# A two-helix minibinder against an actinomycete AAA domain protein

A tyrosine on one of the target's strands offers a binder both an aromatic ring to lean on and a hydroxyl to hydrogen bond with. It sits in a site built from a short helix, strands and loops, on an AAA domain-containing protein from Actinomycetes.

Target sequence: MIAVVAPKGGLGKTTVATNLAVGLAKLAPLSVVLVDADTQFGDVATALSLAPAHTLPDLVAGVAPEDTLVMKTLLTAHQSGIYTVCGADLPAEGDRVTGDQLSHLLRQLSSIFRFVIVDTAPGLGDHALAALELATDAVFLCDMSVPSARGLRKELAVLASIGMLPPVRHVVLNLADRKSGLSVRDIEATIGVPVDVAIPRSTLVALSTNRGIPILQTKGRNPASTALTALVHRFEPSAFLKRGHLHRRVVVA

Starting 66-residue binder: MDLEDLVKNIYTGQMQQISELFELVLKSDSPEKEEMKKIIKEMFDKAEENYVKMLKLVEEYKKENQ

A model of the two together, with the target as the first chain:
Amino acid sequence: MIAVVAPKGGLGKTTVATNLAVGLAKLAPLSVVLVDADTQFGDVATALSLAPAHTLPDLVAGVAPEDTLVMKTLLTAHQSGIYTVCGADLPAEGDRVTGDQLSHLLRQLSSIFRFVIVDTAPGLGDHALAALELATDAVFLCDMSVPSARGLRKELAVLASIGMLPPVRHVVLNLADRKSGLSVRDIEATIGVPVDVAIPRSTLVALSTNRGIPILQTKGRNPASTALTALVHRFEPSAFLKRGHLHRRVVVA
Amino acid sequence: MDLEDLVKNIYTGQMQQISELFELVLKSDSPEKEEMKKIIKEMFDKAEENYVKMLKLVEEYKKENQ
């Protein structure tokens, strides 16, 4: 299970999560579910141009927690070959979802999907912690700003202190450019860990996101789509089969 | 619309219709509910199997004609 986490909003977390899901589905069709765990203000439905008949509150209520077939029928299929659990239409409905309910759903999904990707609300609320506790992998985001890098440093420190750092970690520098006056090394020094993937700022990715078509669903190539593809390949079974080297991620713990 | 797009559209339509059927079965008080659920599971599994098979064949066709 992969948790996608950011210390604050506006870092492109949902864009990274949706492209990761779409990219993994190219490698393993129908083996990927993307969960929008930003229960109040999740954007997965918009990012994928979905009009879901059922959303996260439906998946954790009624018979679905007791019957995995019922749970599966409430998922929204996407033409890219992923399944989704979208966030509630209304924040009040999303507020009723507990961390325990989310944890149970994530266990059900992990029993039938190879890749469960959880897009969390910014920060370390109950839903983010529920996802991180179950995660084998976490994707940690920041951008080319000192505040976001310091936020990520604090987030990693808090998770380490409470024993909730997932064993495999992927540090992603999103929206990278040279206009900030900072280098990737400056960001790494501020976080206190290496950046694993740097995703360049791209108007093409921004346009694809606003159109509800993830850039990896399109046929074009650009530096940002290449970086997103590199992130996807970190989860490929052949890369994982080099498992004796859970590479430097385990060392950071 | 090409073959790949048509396969994808058929798949998402099938999944929506099977899900709707399942909801109606769950709301029913039919004594045959468990048998109906079994048939619906088979419908889901077959739709998924056909999607994967069709996409592979369409992709192979595109490679051979380029």
């Amino acid at each position: 299970m992969i948790a996608v986490v950011a210390p604050k909003g506006g870092l492109g977390k949902t864009t990274v999560a949706t492209n990761l899901a779409v990219g993994l589905a190219k490698l393993a069709p129908l083996s990927v579910v993307l969960v929008d765990a930003d229960t109040q203000f999740g954007d997965v439905a918009t990012a994928l141009s979905l009009a879901p008949a059922h959303t996260l509150p439906d998946l954790v209520a009624g018979v679905a927690p007791e019957d995995t077939l019922v749970m599966k029928t409430l998922l929204t299929a996407h033409q890219s070959g992923i399944y989704t659990v979208c966030g509630a239409d209304l924040p009040a409905e999303g507020d009723r979802v507990t961390g325990d309910q989310l944890s149970h759903l994530l266990r059900q999904l992990s029993s039938i999907f190879r890749f469960v990707i959880v897009d969390t609300a910014p920060g370390l609320g109950d839903h983010a912690l529920a996802a991180l506790e179950l995660a084998t992998d976490a994707v940690f985001l920041c951008d080319m700003s000192v505040p976001s890098a310091r936020g990520l440093r604090k987030e990693l420190a808090v998770l380490a202190s409470i024993g909730m750092l997932p064993p495999v970690r992927h540090v992603v520098l999103n929206l990278a450019d040279r206009k900030s006056g900072l280098s990737v090394r400056d960001i790494e020094a501020t976080i206190g860990v290496p950046v694993d993937v740097a995703i360049p700022r791209s108007t093409l990715v921004a346009l694809s996101t606003n159109r509800g078509i993830p850039i990896l669903q399109t046929k074009g190539r650009n530096p940002a789509s290449t970086a997103l593809t590199a992130l996807v390949h970190r989860f490929e079974p052949s890369a994982f089969l080099k498992r004796g080297h859970l590479h430097r991620r385990v060392v950071v713990a | 619309m090409d073959l790949e797009d048509l396969v994808k559209n058929i798949y998402t339509g099938q999944m929506q219709q099977i899900s709707e059927l399942f909801e109606l079965v769950l709301k029913s008080d039919s004594p045959e509910k468990e048998e109906m659920k079994k048939i619906i599971k088979e419908m889901f599994d077959k739709a998924e199997e056909n999607y994967v098979k069709m996409l592979k064949l369409v992709e192979e066709y595109k490679k051979e004609n380029q």

All structures and outcomes here are computed, and none has been tested at the bench.

That tyrosine is Tyr83. Near it are the target's loop residue Leu30, a strand and turn from Ala77 to Gly81, and a helix carrying Leu69, Val70, Lys72 and Thr73. The binder lays two helices across them. Each step mutates the incumbent, the best binder so far, and is compared with it.

## Step 1: Positions 11 and 12

With valine in place of Tyr11 and glutamine in place of Thr12, predicted binding is reduced. On the binder's first helix, Tyr11 rests on the target's Leu30 and hydrogen bonds to Tyr83, while Thr12 meets His78 and Gln79. The variant has no reliable pose. Valine may be too short to cover Leu30, but the mutations cannot be separated.

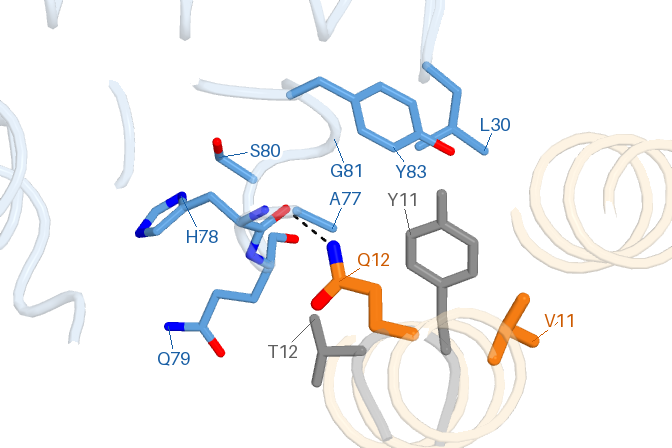
Valine in place of Tyr11 and glutamine in place of Thr12 near target Leu30, His78, Gln79 and Tyr83, with old side chains gray, new ones orange and target residues blue. Each close-up shows one of several predicted models, with close polar atoms joined by dashes; the text goes by what most predictions agree on, which may be fewer bonds.

## Step 2: Positions 23 and 47

Phenylalanine in place of Glu23, with valine in place of Ala47, ranks lower. The glutamate's hydrogen bond to the target's His54 gives way to ring packing against His54 and Leu74, and binder Tyr11 picks up Ala77. Position 47 makes no lasting target contact either way. The added packing brings no net gain, and either mutation could be responsible.

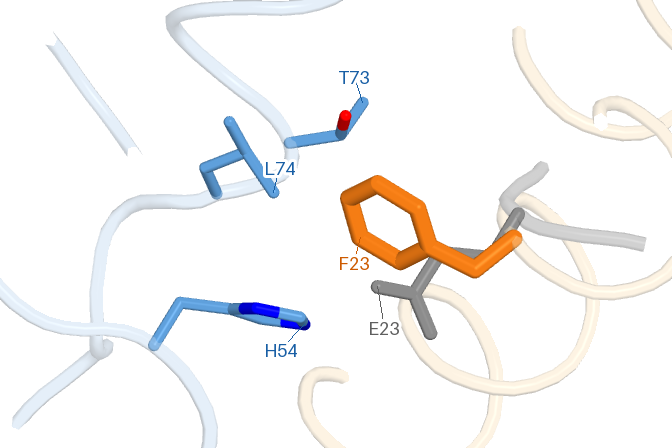
Phenylalanine in place of Glu23, beside target His54 and Leu74.

## Step 3: Position 12

Leucine in place of Thr12 leaves predicted binding essentially unchanged. It keeps the target's His78 and Gln79 and reaches Ala77, but binder Ser19 loses its hydrogen bond to the Thr73 backbone. Gain and loss may cancel, and Thr12 stays.

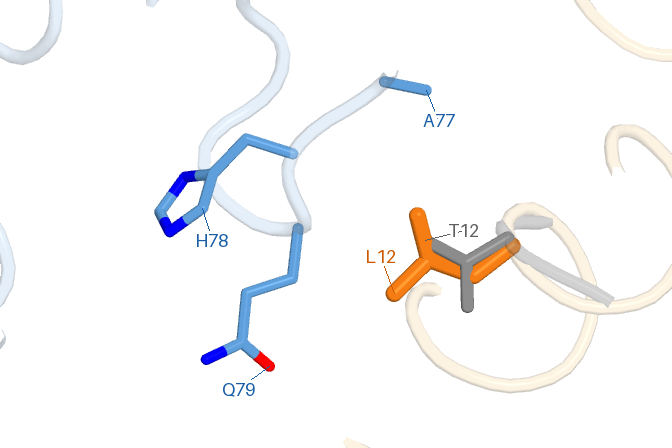
Leucine in place of Thr12 by target Ala77, His78 and Gln79, with the old binder laid onto the new pose.

## Step 4: Positions 23 and 52

Glutamine in place of Glu23 and glycine in place of Val52 are together predicted to weaken binding. The original residues touch the target's His54 and Leu30 respectively; the variant cannot be placed with confidence. Glutamine can still hydrogen bond, whereas glycine removes a side chain and tends to loosen helices, making it the likelier suspect.

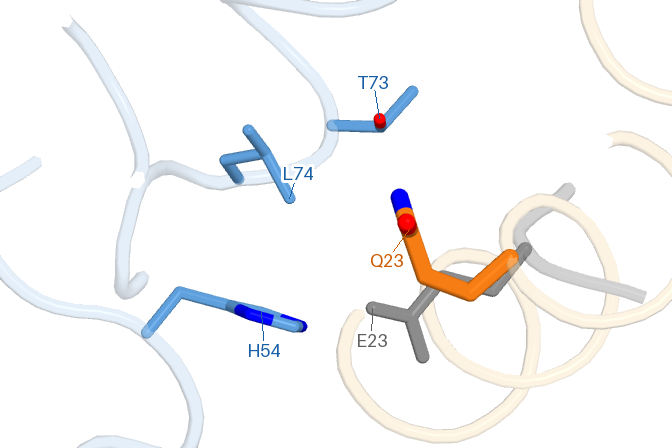
Glutamine in place of Glu23, near target His54, Thr73 and Leu74.

## Step 5: Position 48

With arginine in place of Glu48, the modelled interaction gets much weaker. From the second helix, Glu48 forms a salt bridge with the target's Lys72, hydrogen bonds to Tyr83 and lies against Leu30. No dependable pose survives this single mutation, probably because it puts a positive charge beside the lysine.

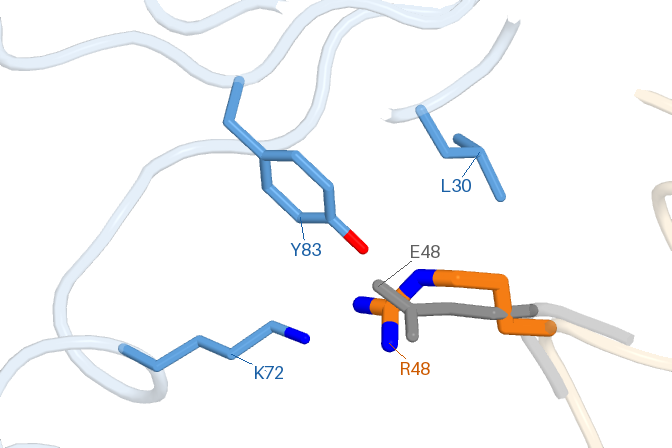
Arginine in place of Glu48, laid onto the earlier pose beside target Leu30, Lys72 and Tyr83.

## Step 6: Positions 11 and 12

With phenylalanine in place of Tyr11 and valine in place of Thr12, the modelled interaction gets much stronger. Phe11 still covers the target's Leu30, without the hydrogen bond to Tyr83, and Val12 keeps His78 and Gln79. Both mutations remove a hydroxyl while roughly preserving shape, which may make this patch cheaper to strip of water. The credit belongs to the pair, and this variant becomes the incumbent.

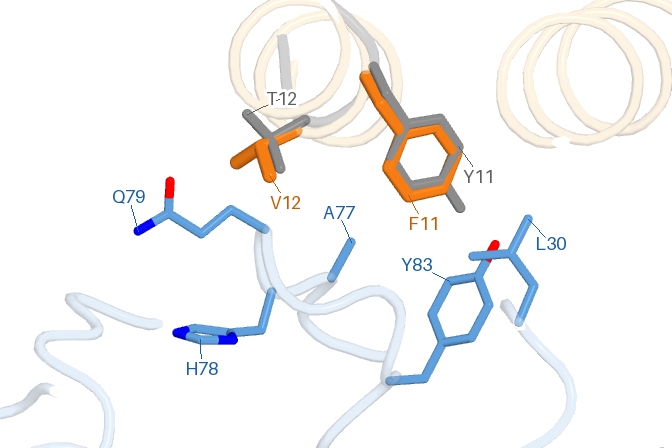
Phenylalanine in place of Tyr11 and valine in place of Thr12, with target Leu30, His78, Gln79 and Tyr83.

## Step 7: Positions 15 and 45

Predicted affinity is far lower with arginine in place of Met15 and glutamate in place of Asp45. Met15 lies on the target's Ala77. Arginine keeps that contact, adds Tyr83 and hydrogen bonds to the Lys72 and Leu75 backbone, while binder Tyr51 loses Gly81. Position 45 has no persistent target contact. Burying a charge in the middle of the interface plausibly costs more than the new bonds repay.

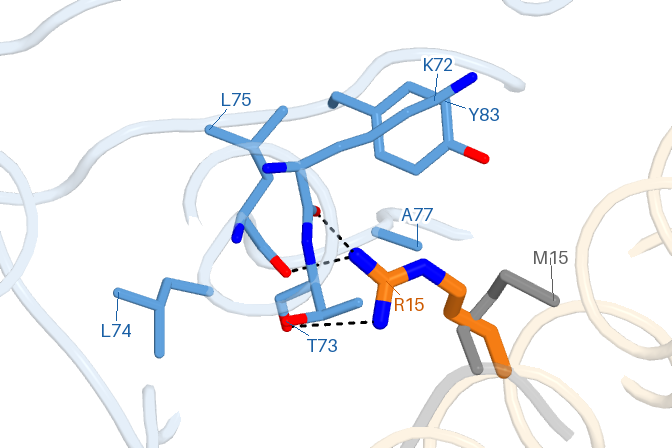
Arginine in place of Met15, among target Lys72, Leu75, Ala77 and Tyr83.

## Step 8: Positions 19 and 22

Phenylalanine in place of Ser19, with arginine in place of Phe22, ranks far lower. Ser19 bonds to the backbone of the target's Thr73, and Phe22 covers Leu69, Val70 and Thr73. The variant's pose is uncertain. A ring in a tight spot and a charge on a greasy patch could each do the damage.

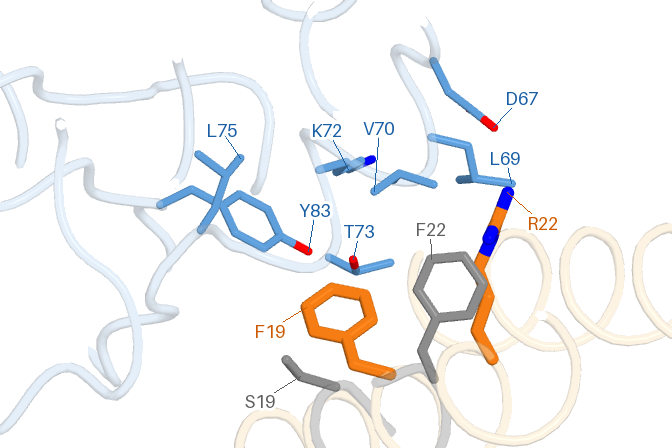
Phenylalanine in place of Ser19 and arginine in place of Phe22, near target Leu69, Val70 and Thr73.

## Step 9: Positions 19 and 37

Tyrosine in place of Ser19 and methionine in place of Lys37 are predicted to weaken binding sharply. Tyrosine leans on the target's Thr73 and bonds to the backbone of Leu75 instead, while methionine gives up the salt bridge to Asp67. Both aromatic variants at 19 fare badly, hinting at limited room, though neither tests that position alone.

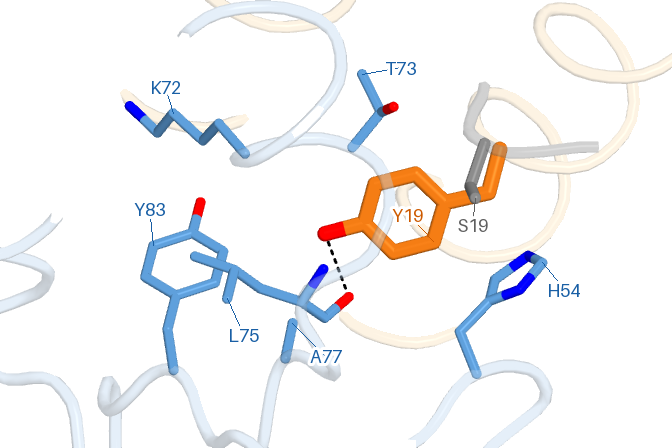
Tyrosine in place of Ser19, by target Thr73 and Leu75.

## Step 10: Positions 44 and 51

With tryptophan in place of Phe44 and alanine in place of Tyr51, predicted binding is greatly reduced. Tryptophan holds the target's Lys72 and Thr73 but loses Tyr83. Alanine only grazes Leu30, where tyrosine covered Leu30 and Gly81. Binder Lys8 gains Ser80 and Phe11 gains Tyr83, suggesting a shift that the bulky indole may force.

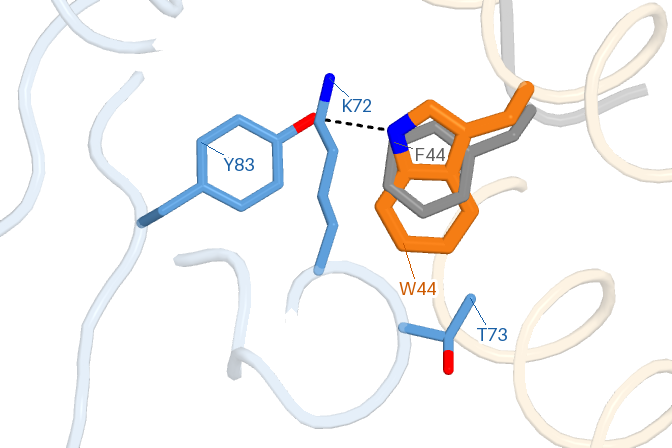
Tryptophan in place of Phe44, against target Lys72, Thr73 and Tyr83.

## Step 11: Position 22

Methionine in place of Phe22 is predicted to strengthen binding. It touches the same target residues, Leu69, Val70 and Thr73, so the contacts alone do not explain the gain. A flexible, unbranched chain may fit this helical surface better than a rigid ring. Met22 joins Phe11 and Val12 in the incumbent.

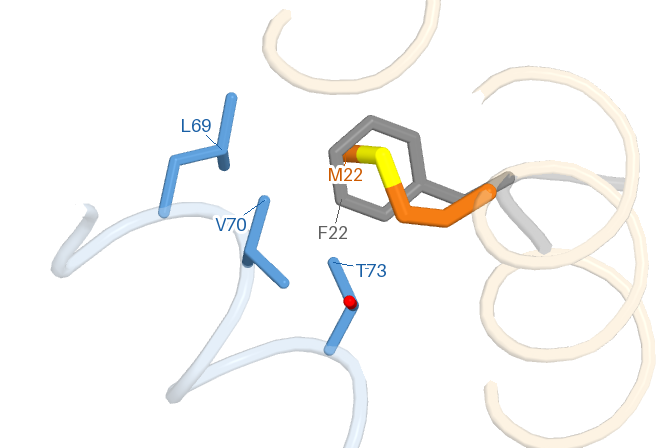
Methionine in place of Phe22, over target Leu69, Val70 and Thr73.

## Step 12: Position 23

Methionine in place of Glu23 ranks about level. Packing on the target's His54 and Leu74 replaces the hydrogen bond to His54, much as with phenylalanine in step 2. That bond therefore looks replaceable, but the incumbent keeps Glu23.

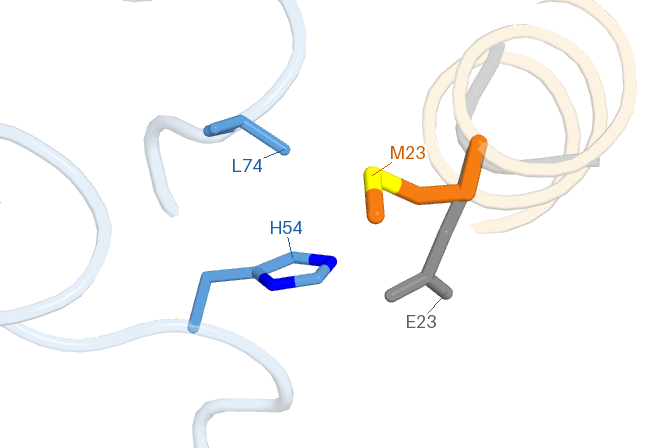
Methionine in place of Glu23, beside target His54 and Leu74.

## Step 13: Positions 11 and 22

Predicted affinity is much lower with tyrosine in place of Phe11 and leucine in place of Met22. Tyrosine restores the hydrogen bond to the target's Tyr83, while leucine keeps Val70 and Thr73 but falls short of Leu69. The result fits a preference for no hydroxyl at 11 and longer reach at 22, without telling which matters more.

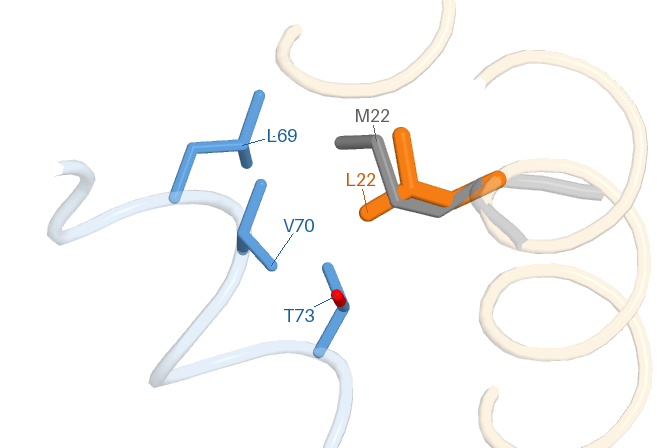
Leucine in place of Met22, with target Leu69, Val70 and Thr73.

## Step 14: Position 44

With tyrosine in place of Phe44, predicted binding holds steady. The ring still meets the target's Lys72, Thr73 and Tyr83, and the hydroxyl finds no hydrogen-bond partner on the target. Phe44 stays.

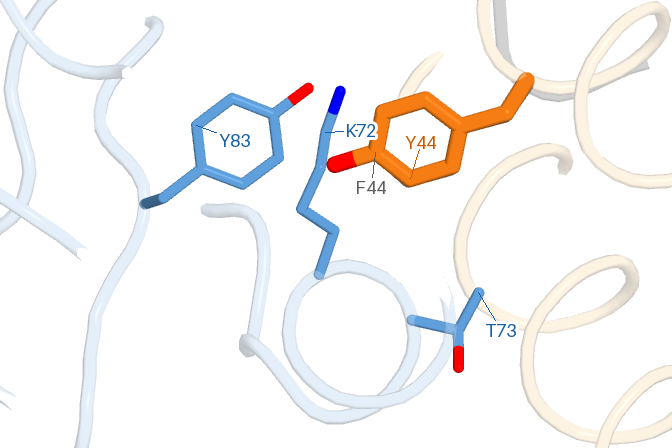
Tyrosine in place of Phe44, against target Lys72, Thr73 and Tyr83.

## Step 15: Positions 12 and 44

Leucine in place of Val12 and alanine in place of Phe44 leave the modelled interaction about as strong. Leucine again adds the target's Ala77, binder Met15 trades Ala77 for Tyr83, and alanine loses the ring's contacts. Unless leucine compensates, that ring contributes less than its central position suggests. Neither mutation is kept.

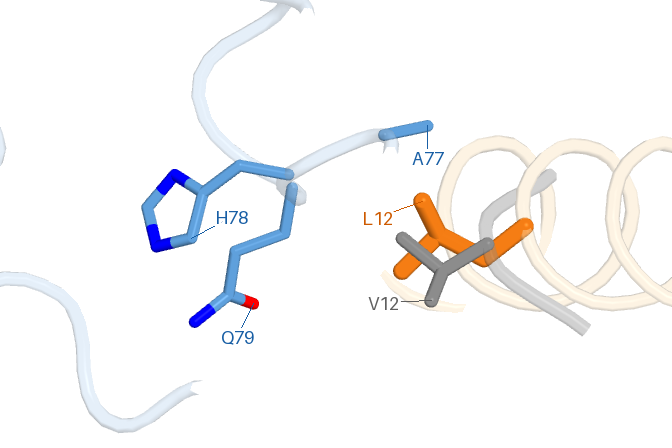
Leucine in place of Val12, by target Ala77, His78 and Gln79.

## Step 16: Position 51

Serine in place of Tyr51 makes little difference to predicted binding, and the incumbent stands. Serine loses the target's Gly81 and only brushes Leu30, while binder Lys8 gains Ser80 and Met15 gains Thr73 and Leu75. Since a small residue is tolerated here, tryptophan becomes the likelier cause of the drop in step 10.

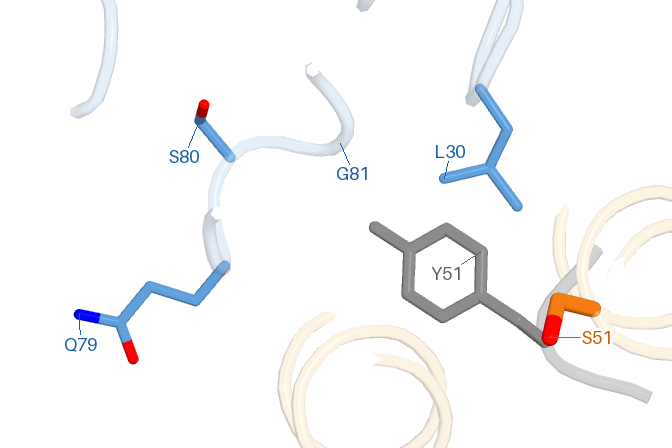
Serine in place of Tyr51, near target Leu30 and Gly81.

## Step 17: Positions 8 and 41

Tyrosine in place of Lys8, with tryptophan in place of Lys41, ranks lower. Tyrosine adds the target's His78 and a backbone hydrogen bond at Ala77 to the existing Gln79 contact; tryptophan adds Lys72 to Leu69. However, binder Val12 loses His78 and Gln79, and Met15 loses Ala77. The larger residues seem to displace packing that was already there.

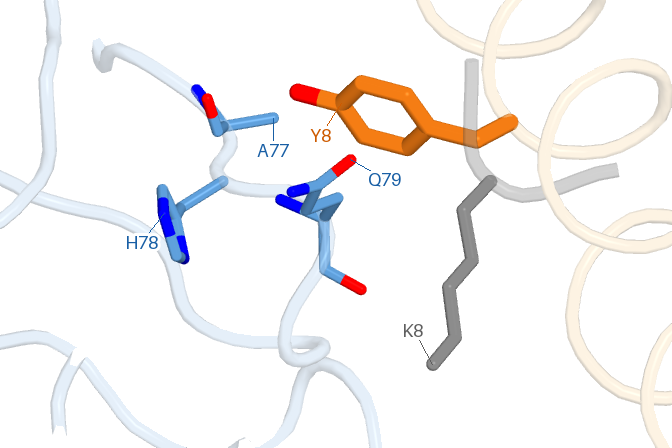
Tyrosine in place of Lys8, by target Ala77, His78 and Gln79.

## What this target wants

The best design comes from step 11 and carries Phe11, Val12 and Met22. It ranks far higher than the start, with a confidently modelled interface.

Final sequence: MDLEDLVKNIFVGQMQQISELMELVLKSDSPEKEEMKKIIKEMFDKAEENYVKMLKLVEEYKKENQ

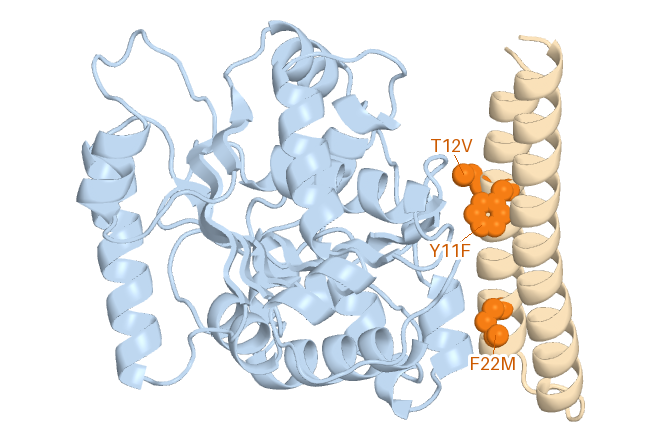
The final complex, target pale blue and binder pale orange, with side chains that differ from the start as orange spheres.

The predictions favor a nonpolar stripe along the binder's first helix: phenylalanine at 11 over the target's Leu30, valine at 12 against His78 and Gln79, and methionine at 22 across Leu69, Val70 and Thr73. On the second helix, they favor glutamate at 48, facing Lys72 and Tyr83. Binder Met15, the small Ser19 and the Lys37 salt bridge to target Asp67 look worth keeping, although each was only changed alongside another mutation. Binder positions 23, 44 and 51 are more forgiving.

The clearest thing to avoid is a positive charge at binder position 48. With less certainty, the predictions also disfavor arginine at 15 or 22, aromatics at 19, tryptophan at 44, glycine at 52, and large rings at 8 and 41 together. Here, a close nonpolar fit appears to count for more than extra hydrogen bonds or bulk.